# Side-chain changes in a nanobody modelled against Frizzled-9

A phenylalanine at the end of a helix anchored this site on the FZ domain of human Frizzled-9, a Wnt receptor. Everything said here about structure and binding was computed, not measured.

Target sequence: RGAAPCQAVEIPMCRGIGYNLTRMPNLLGHTSQGEAAAELAEFAPLVQYGCHSHLRFFLCSLYAPMCTDQVSTPIPACRPMCEQARLRCAPIMEQFNFGWPDSLDCARLPTRNDPHALCMEA

Starting nanobody: QWQLVESGGGLVQAGGSLRLSCTASGFTIDDYPNGWYRQTAGNEREWVAFILLDGGTLYADSVKGRFTISRDNAKNTVYLQMNSLKPEDTAVYYCAASRGNRILGSWGQGTPVTVSS

Predicted starting complex, target first:
Amino acid sequence: RGAAPCQAVEIPMCRGIGYNLTRMPNLLGHTSQGEAAAELAEFAPLVQYGCHSHLRFFLCSLYAPMCTDQVSTPIPACRPMCEQARLRCAPIMEQFNFGWPDSLDCARLPTRNDPHALCMEA
Amino acid sequence: QWQLVESGGGLVQAGGSLRLSCTASGFTIDDYPNGWYRQTAGNEREWVAFILLDGGTLYADSVKGRFTISRDNAKNTVYLQMNSLKPEDTAVYYCAASRGNRILGSWGQGTPVTVSS
């Protein structure tokens, strides 16, 4: 038997983002979409604020990573996508009393030239 | 130590209004961004409204124009005025505050709101 099958994206924030299949666990360690959705919901006010047009996609790429039969592991966002989100959103996050989380440290994500990891670009 | 207690929920007909209250103890409410979430049975918790550190307000698209969040710092209390209620607004409503990169709330308590048609 191969890798676990893809499952439909059920997280409300992540519907309509450009892919409709995901797989757990994600790179954040969540084992179910319910667990991921509970944590992701904390970002809803920031997404609604609109500090960065791709923030929703970036967050969804980590919390509900794209799943395809062609790749056996979840595919995260590339580091530049994370860095752009942090650049645009960090100033307003102070108004949320919310520093950029350690779990979203951009240094942990692959660069687009990383020979050891695939990642998504916007 | 930190405590948030919701109240004011109940049964109301569609088109009606309710005002929810959330009283904080153990901390000063206006020192933190805070707001409201809601959850229906079998679904994920949904963000509703938030007040930022600078006093600015944000609303989910589903409630914008119908709900108003406000704060009375003398009473250490946050309110959610819900007008033009719809059956879709039926949920348990929770108050929460943002602290230390986390949204902290009493996710097992809440105040239930039922909107009948």
């Amino acid at each position: 038997r191969g890798a676990a099958p893809c499952q439909a994206v059920e997280i409300p924030m992540c519907r309509g983002i450009g892919y409709n299949l995901t797989r757990m666990p994600n790179l954040l360690g969540h084992t179910s979409q319910g667990e991921a959705a509970a944590e992701l919901a904390e970002f809803a006010p920031l997404v609604q604020y609109g500090c960065h047009s791709h923030l929703r996609f970036f967050l969804c790429s980590l919390y509900a990573p794209m799943c395809t039969d062609q790749v056996s592991t979840p595919i995260p966002a590339c580091r530049p996508m994370c860095e752009q989100a942090r650049l645009r959103c960090a100033p307003i996050m102070e108004q949320f009393n919310f520093g950029w989380p350690d779990s979203l440290d951009c240094a942990r994500l692959p660069t687009r030239n990383d020979p050891h990891a695939l990642c998504m670009e916007a | 130590q930190w405590q948030l207690v919701e109240s004011g929920g109940g049964l109301v007909q569609a088109g009606g209004s309710l005002r929810l209250s959330c009283t904080a103890s153990g901390f000063t409410i206006d020192d933190y961004p805070n707001g409201w979430y809601r959850q229906t049975a079998g679904n994920e918790r949904e963000w509703v409204a938030f007040i930022l550190l600078d006093g600015g307000t944000l609303y989910a698209d589903s409630v914008k124009g119908r709900f108003t969040i406000s704060r009375d710092n003398a009473k250490n209390t946050v309110y959610l005025q819900m007008n033009s209620l719809k059956p879709e607004d039926t949920a348990v409503y929770y108050c929460a505050a943002s602290r230390g990169n986390r949204i902290l709330g009493s996710w097992g308590q809440g105040t239930p709101v039922t909107v009948s048609s």

Numbering is sequential along each chain and follows no antibody scheme. That phenylalanine, target F96, lay against binder P33 in the CDR1 loop and F50, L52 and L58 in CDR2. The binder's CDR3 reached target E42 and the stretch from F96 to G99. Each step changed the parent sequence, meaning the best binder design up to that point.

Step 1. The changes were G to D at position 56 in CDR2 and N to G at position 101 in CDR3. G56 had no steady partner, while N101 touched target F98 and hydrogen-bonded to the backbone of target G99. The variant was a far poorer predicted binder and was dropped. It had no reliable placement on the target, so neither change could be singled out.

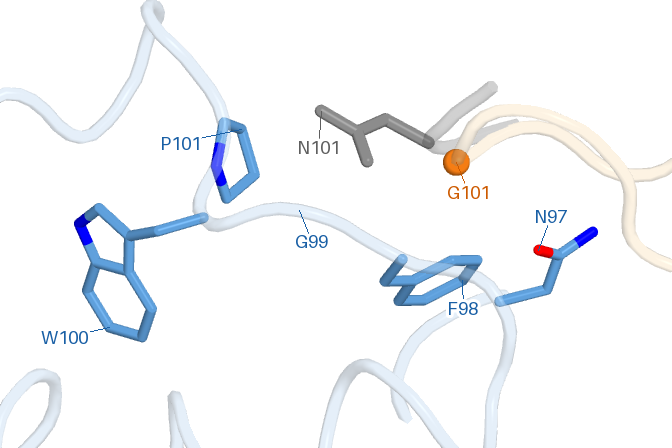
N to G at position 101, with the old residue gray, the new one orange and target N97, F98, G99, W100 and P101 blue. Only one of the repeated predictions is pictured each time, with dashes for its possible hydrogen bonds; the text goes by what most predictions agree on, which may be fewer bonds.

Step 2. CDR2 received L to Y at position 52 and L to F at position 58. Both leucines had touched target F96, with L52 also meeting target Q95 and L58 target Y49. A far poorer predicted binder resulted, without a dependable docking arrangement. The rings may have been too bulky for the space around target F96.

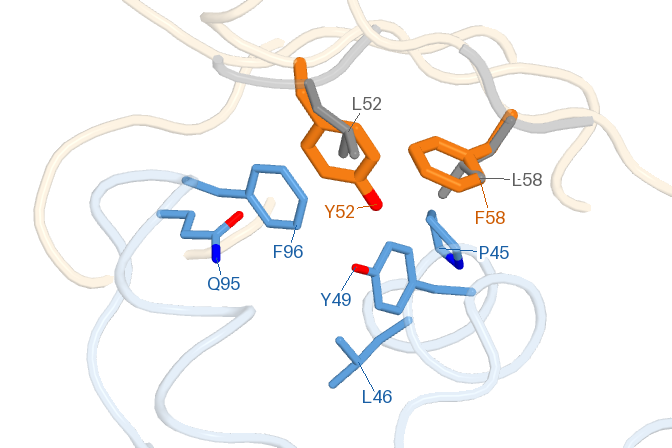
L to Y at position 52 and L to F at position 58, with target Y49, Q95 and F96.

Step 3. P to Q at position 33 came with I to K at position 103 in CDR3. The proline had rested against target F96 and N97, and the isoleucine against target E42. This was a far poorer predicted binder, and its position on the target was uncertain. One or both sites plausibly preferred a nonpolar side chain.

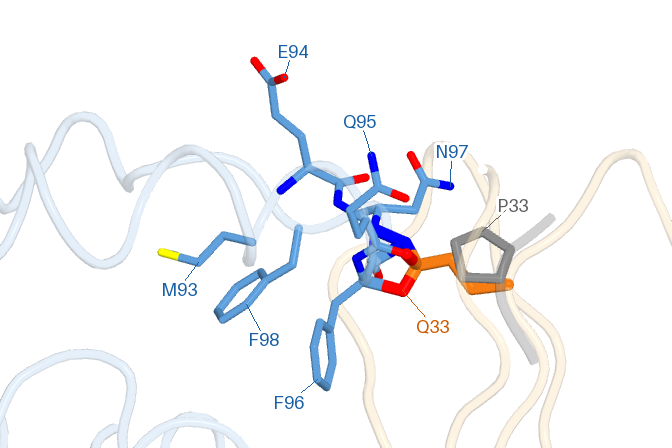
P to Q at position 33 near target F96 and N97, with the parent overlaid on the new pose.

Step 4. This step paired P to W at position 33, beside target F96 and N97, with D to H at position 54 in CDR2. D54 had touched target Q95 and hydrogen-bonded to it through the binder's backbone. The pair made a far poorer predicted binder with no trustworthy pose. Tryptophan may have overfilled the proline's space, though the histidine could also have contributed.

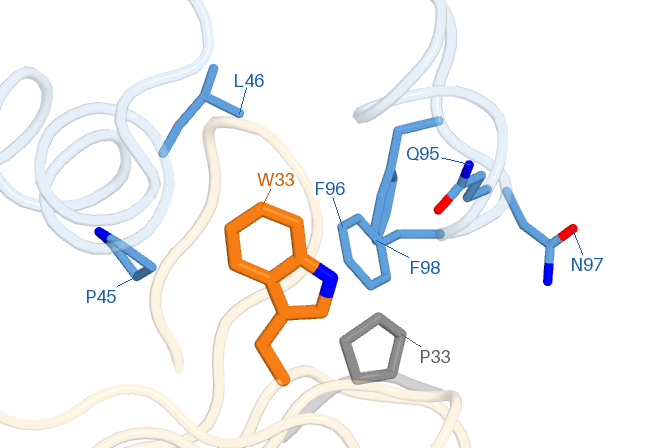
P to W at position 33, with target Q95, F96, N97 and F98.

Step 5. The changes were T to A at position 28 in CDR1, G to K at position 56 and L to V at position 58. Only L58 had steady contacts, with target Y49 and F96. Predicted binding was about the same, and the starting design remained the parent sequence. V58 touched target Q48 and Y49, while A28 and K56 found no lasting partner. Binder R102 gained a salt bridge to target E42, with no evident net benefit.

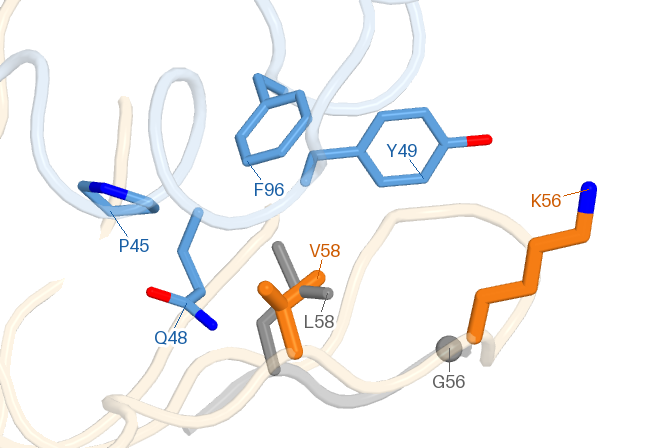
L to V at position 58 and G to K at position 56, with target Q48, Y49 and F96.

Step 6. CDR2 took L to I at position 52, D to N at position 54 and L to V at position 58. Between them, the old residues had touched target Y49, Q95 and F96. The variant was a better predicted binder and became the parent sequence. I52 and N54 kept their predecessors' contacts, and V58 met target Q48 and F96. Binder R102 formed a salt bridge with target E42, while binder I103 traded that glutamate for target F98. The beta-branched side chains may have fitted better, or removing the charge may have helped, but no change was tested alone.

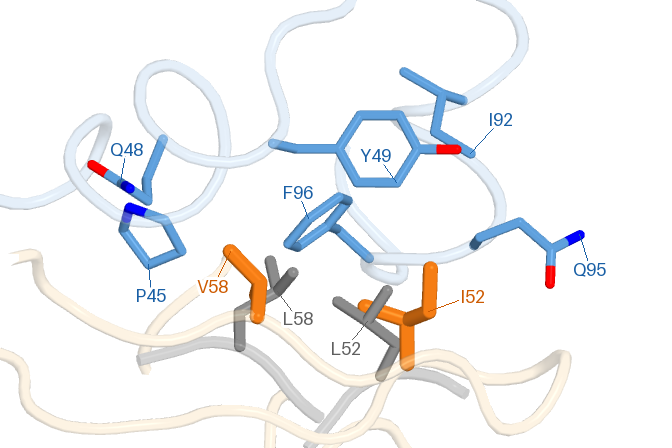
L to V at position 58 and L to I at position 52, with target Q48, Y49, Q95 and F96.

Step 7. In CDR3, S to E at position 98 accompanied R to K at position 102. S98 had hydrogen-bonded with target F96 and N97, and R102 had paired with target E42. The result was a poorer predicted binder. E98 made no steady contact, and K102 reached target E42 through a backbone hydrogen bond in place of the salt bridge. Glutamate was perhaps too long or too charged for the serine's place.

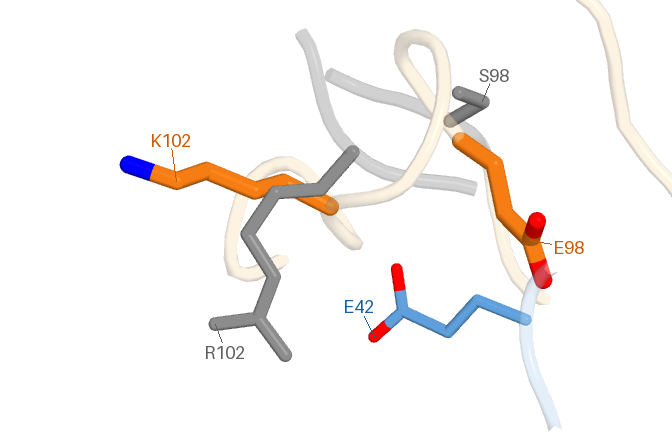
R to K at position 102 and S to E at position 98, with target E42 and the parent overlaid on the new pose.

Step 8. This step combined V to F at position 58, N to M at position 101 and I to V at position 103. V58 had touched target Q48 and F96. The other two had met target F98, with N101 also bonding to target G99. The outcome was a far poorer predicted binder that could not be placed with confidence. As in step 2, crowding by a ring at position 58 was a possible cause.

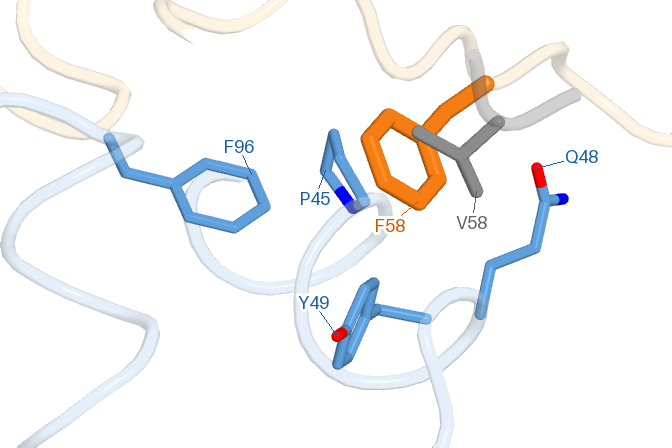
V to F at position 58, with target P45, Q48, Y49 and F96.

Step 9. L to Q at position 53 joined V to W at position 58 in CDR2. L53 had lain against target Q95, their backbones hydrogen-bonded, and V58 against target Q48 and F96. This too was a far poorer predicted binder, lacking a credible pose. Suspicion again fell on bulk at position 58, although every aromatic there had arrived with other changes.

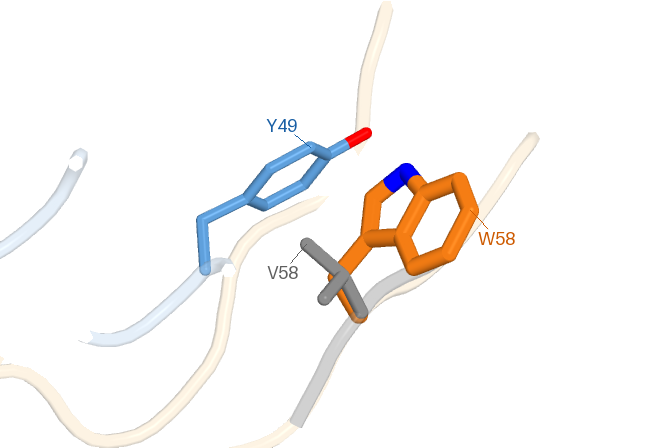
V to W at position 58 near target Y49, with the parent overlaid on the new pose.

Step 10. The changes were S to A at position 98 and I to L at position 103. The serine had bonded with target F96 and N97, and the isoleucine had touched target F98. Predicted binding held level, so the parent sequence stayed. A98 kept the backbone hydrogen bond to target N97, L103 had no steady partner, and binder R102 lost its salt bridge. Small size at position 98 therefore seemed more important than the hydroxyl.

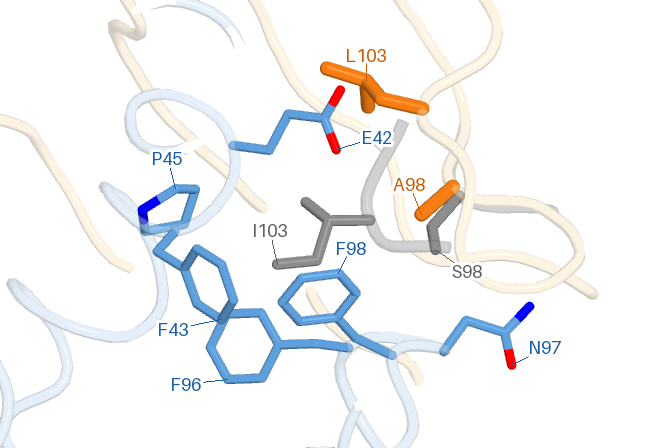
S to A at position 98 and I to L at position 103, with target E42, F96, N97 and F98.

Step 11. The sole change was G to D at position 56, where glycine had made no steady contact. It gave a better predicted binder and was carried forward. D56 touched and hydrogen-bonded to target Y49, which binder I52 now also reached. A carboxylate readily accepts a hydrogen bond from a tyrosine hydroxyl, which probably explained the gain. Step 1 had included the same change, but with a companion and in a different parent sequence.

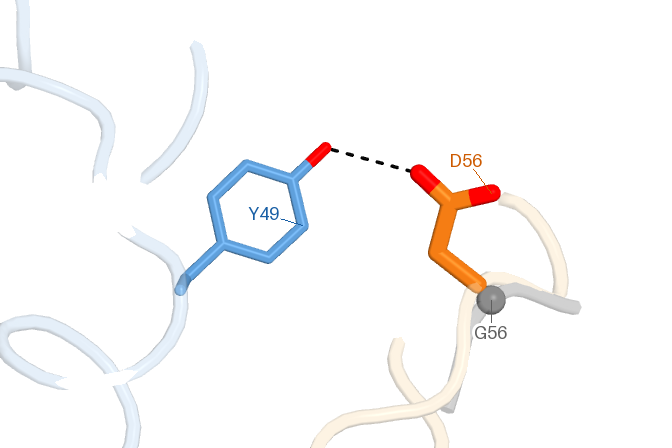
G to D at position 56, with target Y49.

Step 12. D to R at position 30 in CDR1 was paired with I to L at position 103. D30 had no regular partner, while I103 touched target F98. The variant was an equivalent predicted binder and was not kept. Neither new residue made steady contact, suggesting that position 30 mattered little and that leucine was tolerated at position 103.

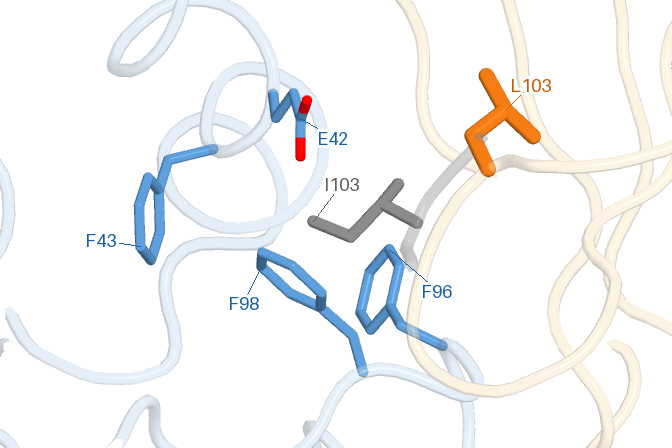
I to L at position 103, with target E42, F43, F96 and F98.

Step 13. CDR3 received N to G at position 101 and L to G at position 104. N101 had hydrogen-bonded to the backbone of target G99, and L104 had no lasting contact. A slightly better predicted binder emerged and became the parent sequence. G101 only grazed target E42, N97 and F98, and G104 remained without a partner. Binder I103, however, gained contact with target F96 and a backbone hydrogen bond to target E42. Glycine's flexibility may have let the loop settle closer. The contacts did not explain why D56 with G101 fared so differently in step 1.

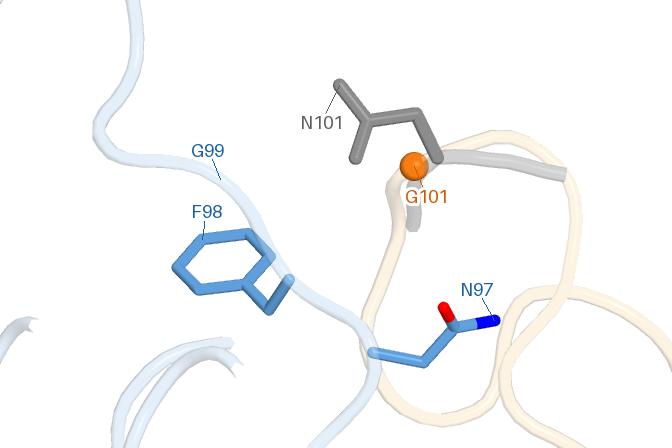
N to G at position 101, with target N97, F98 and G99.

Step 14. P to Y at position 33 came with G to Q at position 101. The proline had rested on target F96 and N97, while the glycine had brushed target E42, N97 and F98. This was a poorer predicted binder. Y33 kept the proline's partners and Q101 bonded to the backbone of target G99, but binder I103 lost its hydrogen bond to target E42. Either larger residue could have displaced CDR3.

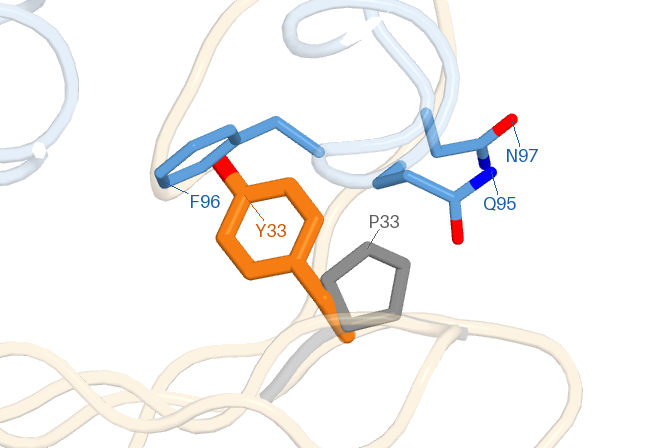
P to Y at position 33, with target Q95, F96 and N97.

Step 15. The changes were Y to S at position 59 in CDR2 and I to R at position 103. The backbone of Y59 had bonded to target Q48, and I103 had engaged target E42, F96 and F98. The variant proved a poorer predicted binder. S59 preserved the backbone bond, but R103 made no steady contact, and binder I52 and D56 no longer packed against target Y49. A long, charged side chain probably suited the target's phenylalanines badly, consistent with lysine in step 3.

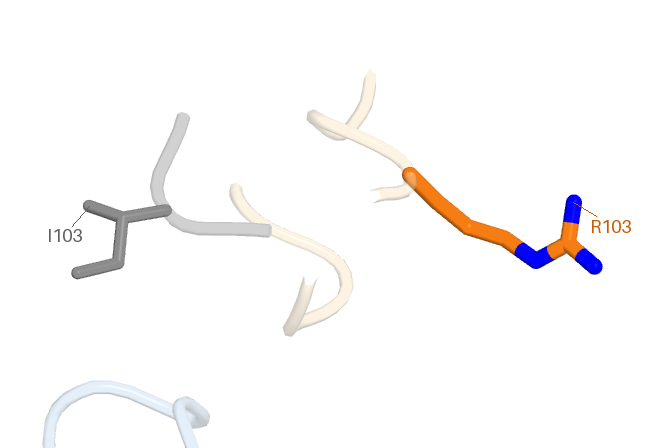
I to R at position 103, with the parent overlaid on the new pose.

The best design overall came from step 13 and differed from the start by I52, N54, D56, V58, G101 and G104. It was a far better predicted binder than the starting nanobody, although confidence in its modelled interface was only moderate.

Final sequence: QWQLVESGGGLVQAGGSLRLSCTASGFTIDDYPNGWYRQTAGNEREWVAFIILNGDTVYADSVKGRFTISRDNAKNTVYLQMNSLKPEDTAVYYCAASRGGRIGGSWGQGTPVTVSS

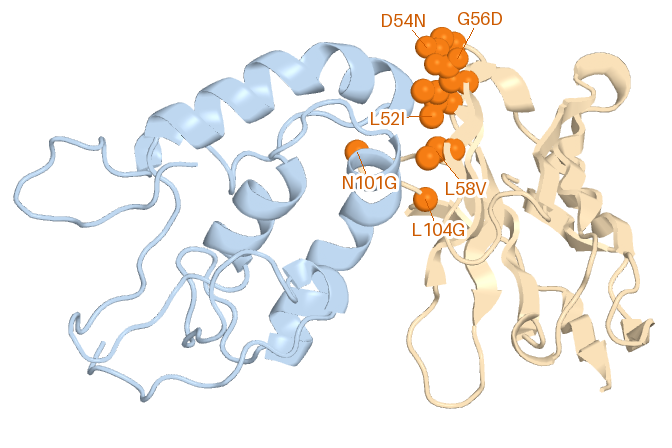
The final complex, with the target pale blue, the binder pale orange and side chains that differ from the start as orange spheres.

The predictions favored a close nonpolar fit around target F96, supplied by binder P33, F50, I52, V58 and I103. Binder backbone hydrogen bonds ran from L53 and N54 to target Q95, from a small residue at position 98 to target N97, and from I103 to target E42. Framework W47 covered target A44, P45 and Q48, and binder Y59 and D61 bonded to that glutamine. The clearest single preference was aspartate at position 56 facing target Y49, while glycines at positions 101 and 104 together helped slightly. Judging from combined changes, the things to avoid were aromatics at positions 52 and 58, larger residues at positions 33 and 98, and positive charge at position 103.